The target is a DUF3052 family protein from Chitinophagaceae.

Target sequence: MMANTGYSGKPIWQKLGIKPTTSIMLMEAPADYIDLIGWPSTLNVVKRGKADIIHCFARSKGELVRVFPDLPDLVTEGGCIWISWYKKSAGIATDLTEDIIRDIVLPTGWVDIKVCAVSDQWSGLKIVKRKK

Starting nanobody (VHH), numbered sequentially along the chain: QVQLVESGGGSVQAGGSLRLSCAASGSIIGLYLTGWYRQAPGKQRELVAAIKSLGRTTYADFVKGRFTISRDNAKNTVYLQMNSLKPEDTAVYYCKAEDGFFGGSADSEEYWGQGTQVTVSS

All structures and binding effects described here are computed estimates that only experiments could confirm.

Round 1 introduced G30M, K52T, F101Y and D107A across the nanobody's three CDR loops, and the variant ranked about level with the start. Neither design could be placed reliably on the target, so there were no contacts to compare. The starting design remained the current lead.

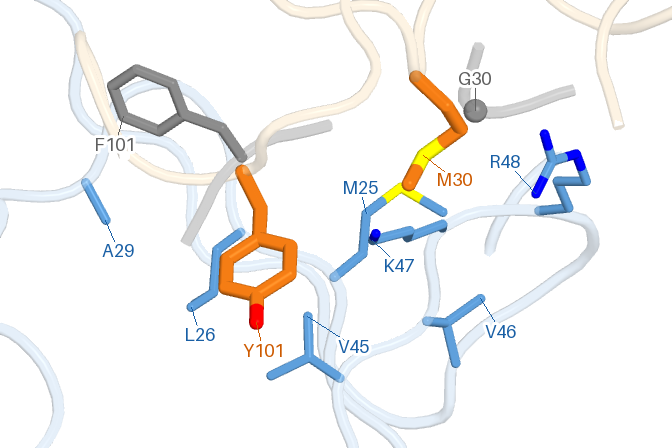
Binder mutations F101Y and G30M near target M25, L26, V45 and K47, with old side chains in gray, new ones in orange and target residues in blue. Only one of the repeated predictions is pictured each time, with dashes for its possible hydrogen bonds; a bond that most other predictions lack is treated as absent in the text.

Round 2 combined G30A and L31Y in CDR1 with S53G in CDR2, and it ranked worse than the start. The mutations added bulk to one loop and flexibility to the other, but the binding mode stayed uncertain and offered no explanation.

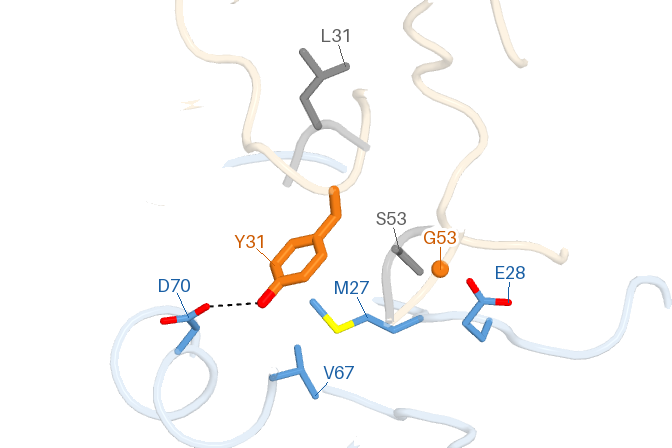
Binder L31Y and S53G near target M27, E28, V67 and D70, with the old binder laid onto the new pose.

With S27G, I29Y, L54G and G103V, round 3 underperformed in silico. The new glycines may have loosened CDR1 and CDR2, although without a dependable model of the complex this was only a guess.

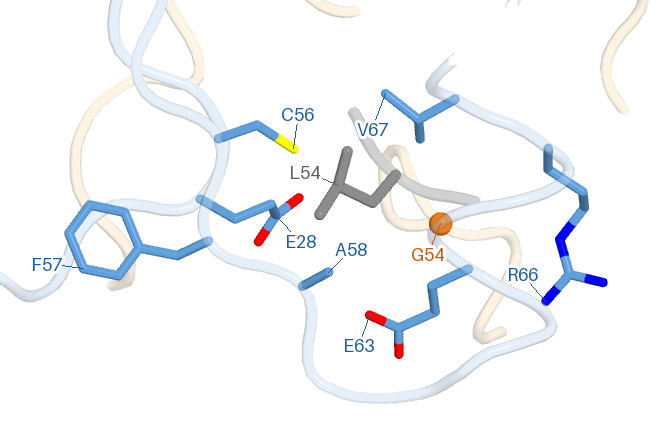
Binder L54G among target E28, C56, E63, R66 and V67.

Round 4 tried I29E in CDR1 with L54S, G55Y and R56H in CDR2, and predicted affinity fell. Hydrophobic side chains gave way to polar ones at positions 29 and 54, but no trustworthy contacts showed whether that mattered.

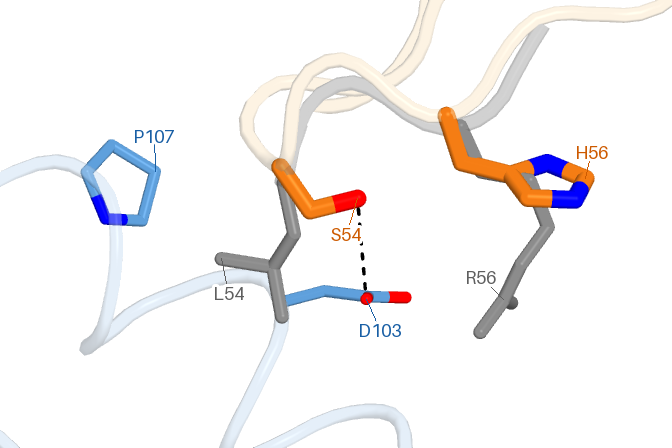
Binder L54S and R56H near target D103 and P107, with the old binder laid onto the new pose.

G55A, D99R and S108D made up round 5, which came out behind in the prediction. CDR3 had one charge reversed and another added, and the nanobody still found no well-defined position on the target.

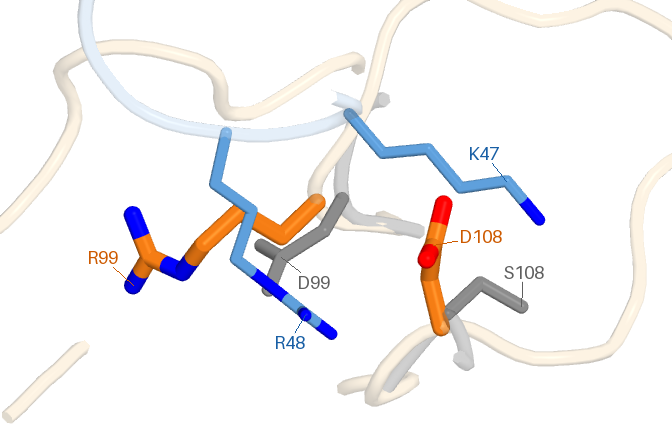
Binder D99R and S108D near target K47 and R48, with the old binder superimposed on the new pose.

In round 6, a variant carrying S27Y, L54K and E109Y ranked worse. Tyrosine is common in antibody interfaces, but adding it to CDR1 and CDR3, along with a lysine in CDR2, yielded no interface firm enough to interpret.

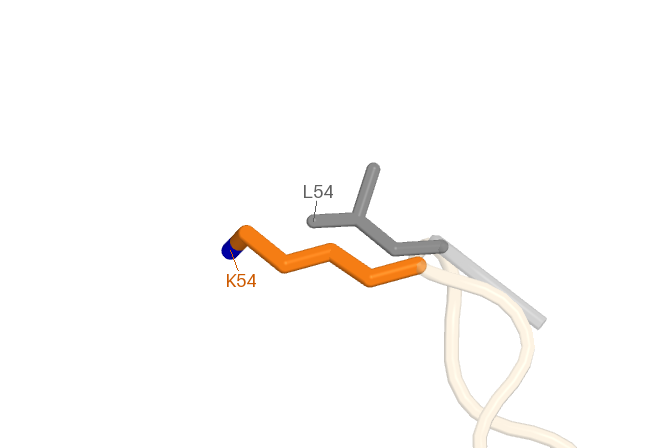
Binder L54K, with the old binder laid onto the new pose and no target residue close enough to draw.

Round 7 brought in I29S, K52N, R56E and D99Q, and it underperformed the start in silico. CDR2 lost positive charge, but the placement was again too uncertain to link this to the result. The current lead was still the unmodified nanobody.

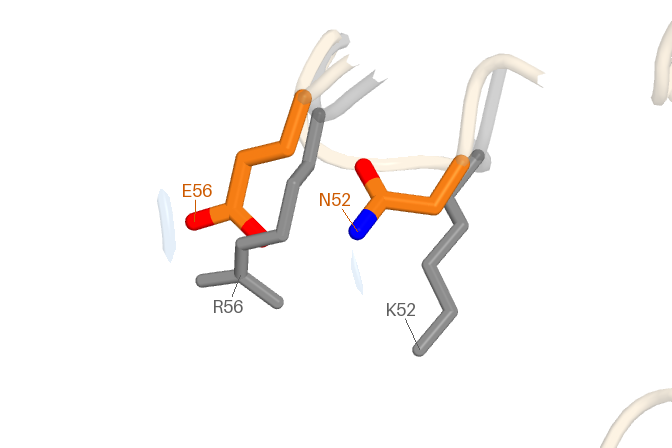
Binder R56E and K52N, with the old binder superimposed on the new pose and no target residue within drawing range.

Round 8 tested G30I, K52R and G103F, one mutation in each CDR, and predicted affinity rose. Where the start had no reliable placement, this variant had a well-defined one. Binder I30 lay against V67 and D70 in a helical part of the target, binder R52 formed a salt bridge with target E28, and binder F103 rested on the target's loop residues E28 and R59.

Replacing glycines with large hydrophobic residues plausibly supplied packing surface and restrained the loops, while arginine's broad, charged tip suits a glutamate. Because the mutations arrived together, none could take the credit alone. All three were carried forward in the current lead.

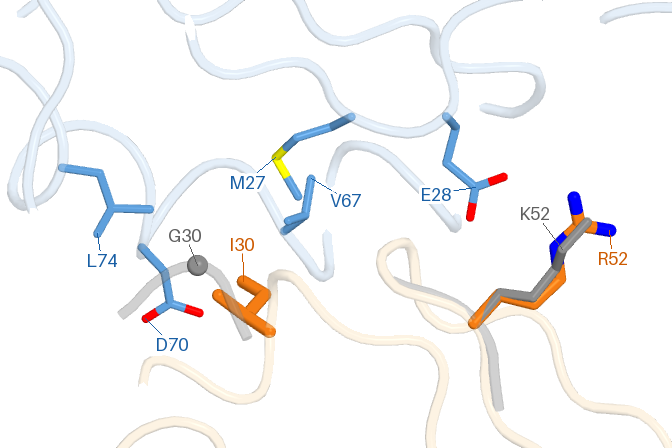
Binder G30I and K52R near target M27, E28, V67, D70 and L74, with the old binder laid onto the new pose.

Round 9 applied L54V, F101Q and D107E to this design and ranked far worse. In the current lead, binder L54 nestled among target M27, E28, C56, E63 and V67, with backbone hydrogen bonds to E28 and R66. Binder F101 lay on target L26, V45 and K47, while binder D107 made no lasting contact.

The variant had no reliable placement. A shorter valine may have underfilled the site around position 54, and polar glutamine was probably a poor match for the target's L26 and V45.

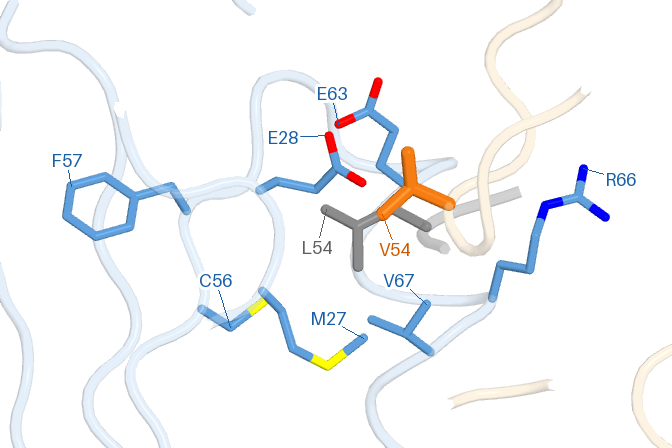
Binder L54V among target M27, E28, C56, E63 and V67.

Y32F, L54F and F103P followed in round 10, and predicted affinity fell sharply. Binder Y32 had only grazed target K47, whereas L54 and F103 had both packed against the target, and the defined binding mode was now lost. A rigid ring may not have fitted where leucine sat, and proline would offer target E28 and R59 less surface while constraining the CDR3 backbone.

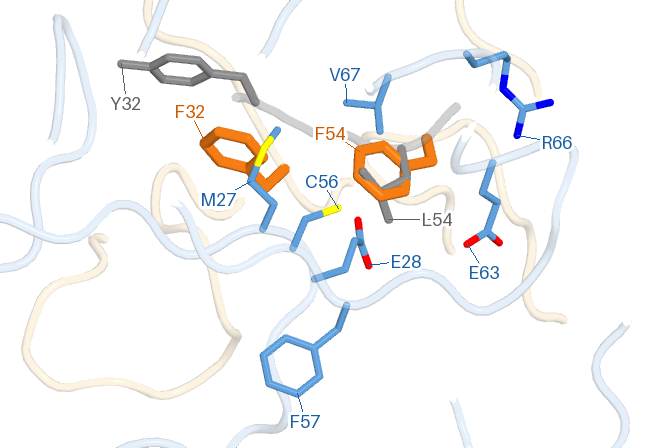
Binder L54F and Y32F, shown with target M27, E28, C56, E63 and V67.

Round 11 made the mutations I30L, L31I, G55N and F101L, and came out far behind in the prediction. In the current lead, binder I30 met target V67 and D70, binder L31 covered the target's strand residues M25 and M27, and binder G55 just brushed target R66. Neither these contacts nor those of binder F101 could be traced in the variant, whose placement was uncertain. Leucine and isoleucine differ only in branching, so shape may have mattered, though losing the flexible glycine or the aromatic ring could also have been responsible.

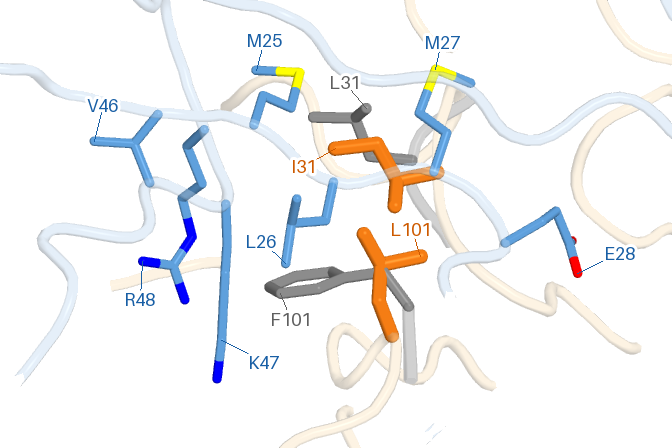
Binder F101L and L31I near target M25, L26, M27 and K47.

Round 12, with S27A, L54F and D107W, underperformed in silico by a wide margin. Binder S27 had made only glancing contact with target R48 and D107 had no steady partner, so L54 was the most engaged of the residues replaced. As in round 10, a variant containing L54F lost its defined binding mode, which cast suspicion on that mutation without isolating it.

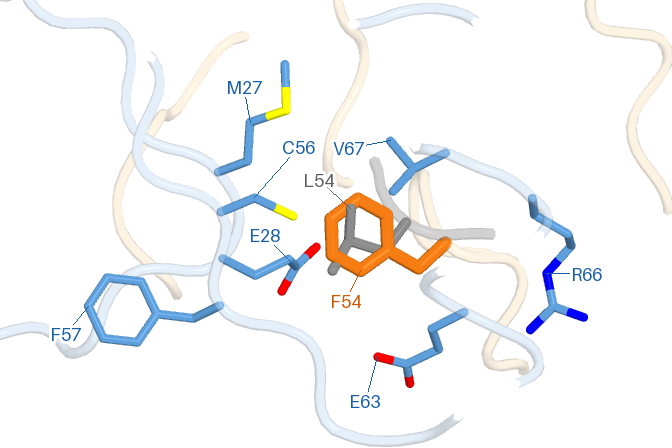
Binder L54F among target M27, E28, C56, F57, E63 and V67.

Round 13 paired Y32F in CDR1 with S105G, A106S and Y111R in CDR3, and it ranked far better than the current lead. The mutated residues' own contacts did not explain this. Binder F32 grazed target K47 just as the tyrosine had, and the CDR3 positions had no steady contact before or after.

The differences appeared elsewhere. Binder S27 and I28 now packed against target K47, and I28 formed a backbone-to-backbone hydrogen bond with it. Meanwhile, binder S53 lost a hydrogen bond to target E28, and binder F102 lost contact with target L26 and Y33. The mutations may therefore have acted indirectly, by changing how the loops settled. All four were kept in the current lead.

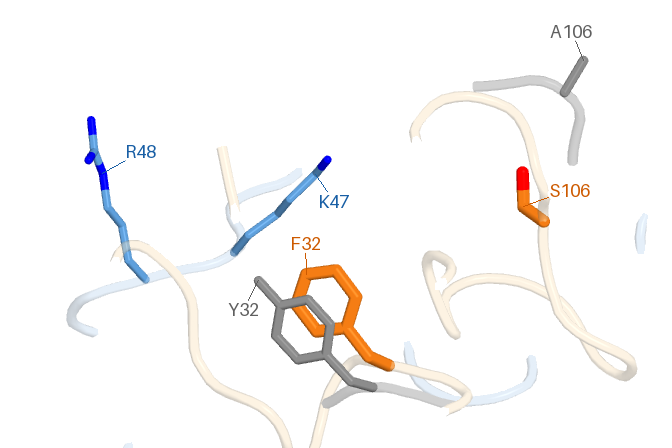
Binder Y32F and A106S, shown with target K47 and R48.

In round 14, S27G, L54Y and G100Y were introduced, and predicted affinity fell steeply. Binder Y54 hydrogen-bonded to the backbone of target M27 and F57, but lacked leucine's packing against C56 and its backbone hydrogen bond to E28. Binder Y100 touched and hydrogen-bonded to target E28, but the backbone-to-backbone bond made by G100 was gone. Binder G27 only skimmed target K47, where serine had packed.

New hydrogen bonds thus did not guarantee a better design. One reading is that the bulky rings disturbed the close fit of the binder's backbone around target E28.

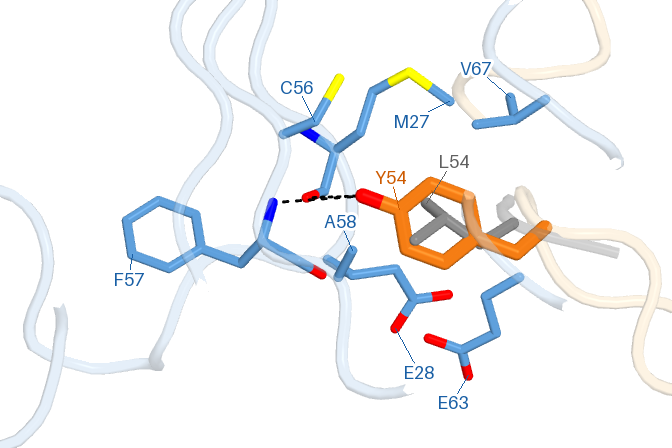
Binder L54Y among target M27, E28, C56, F57, A58, E63 and V67.

Round 15 changed three consecutive CDR3 residues through F101W, F102W and F103Y, and the variant came out far behind in the prediction. In the current lead, binder F101 lay on target L26, V45 and K47, F102 on target A29 and A31, and F103 on target E28 and R59. This stretch also paired its backbone with that of target E28 and A29. The variant could not be placed with confidence, suggesting that larger, more polar rings were hard to accommodate where the two backbones ran so close.

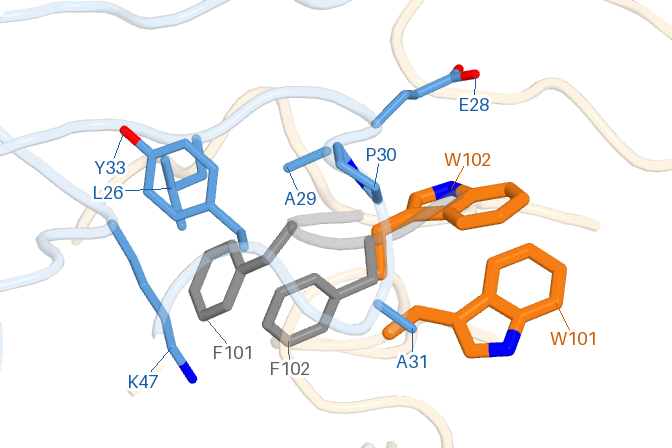
Binder F101W and F102W near target L26, E28, A29, A31 and K47, with the variant laid onto the earlier design's pose.

Round 16 combined T34V, F101M and D107E, and it outperformed the current lead in silico. Binder M101 kept phenylalanine's packing against target L26 and V45 and its backbone hydrogen bonds with E28 and A29, while giving up the contact with K47. Flexible, hydrophobic methionine may adapt to this patch more easily than a ring or a branched side chain.

Binder positions 34 and 107 had no steady target contact before or after, but indirect effects could not be excluded. D107E had also appeared in round 9, a reminder that a group's result does not judge each of its members. All three mutations were retained.

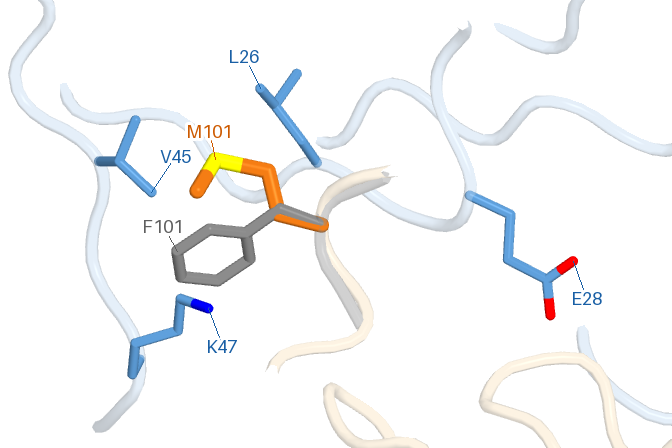
Binder F101M near target L26, E28, V45 and K47.

The round 16 design was the best overall and ranked far better than the start, with a confidently predicted interface. It carried G30I, Y32F, T34V, K52R, F101M, G103F, S105G, A106S, D107E and Y111R.

Final sequence: QVQLVESGGGSVQAGGSLRLSCAASGSIIILFLVGWYRQAPGKQRELVAAIRSLGRTTYADFVKGRFTISRDNAKNTVYLQMNSLKPEDTAVYYCKAEDGMFFGGSESEERWGQGTQVTVSS

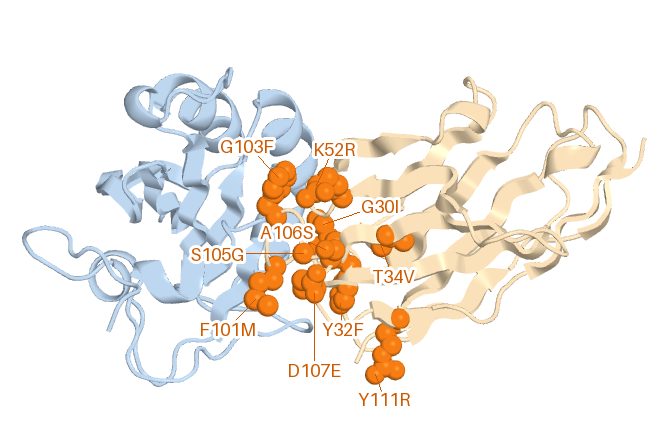
The whole final complex, with the target in pale blue, the binder in pale orange and side chains that differ from the start as orange spheres.

For this target, the predictions favored a binder that paired its backbone with the target's and surrounded those bonds with well-fitted hydrophobic side chains. Binder G100, M101 and F103 bonded to the target backbone at E28 and A29, and binder I28 did so at target K47. The favored side chains were isoleucine at 30 against target M27, V67 and D70, leucine at 31 over target M25 and M27, methionine at 101 on target L26 and V45, and phenylalanines at 102 and 103 along the target's surface near A29 and R59.

They also favored complementary charges, with binder R52 bridging to target E28, binder R56 to target E63 and binder D99 to target K47. The binder's framework residue N73 added a hydrogen bond to target D70.

The predictions argued most consistently for keeping leucine at binder position 54, beside target M27, C56, A58 and V67. Every variant that replaced it ranked lower, whether the substitute was smaller, charged or aromatic, although other mutations always came along. With the same caveat, they disfavored swapping the branched residues at 30 and 31, putting a bulky residue at 100 or a proline at 103, and enlarging the rings at 101 to 103.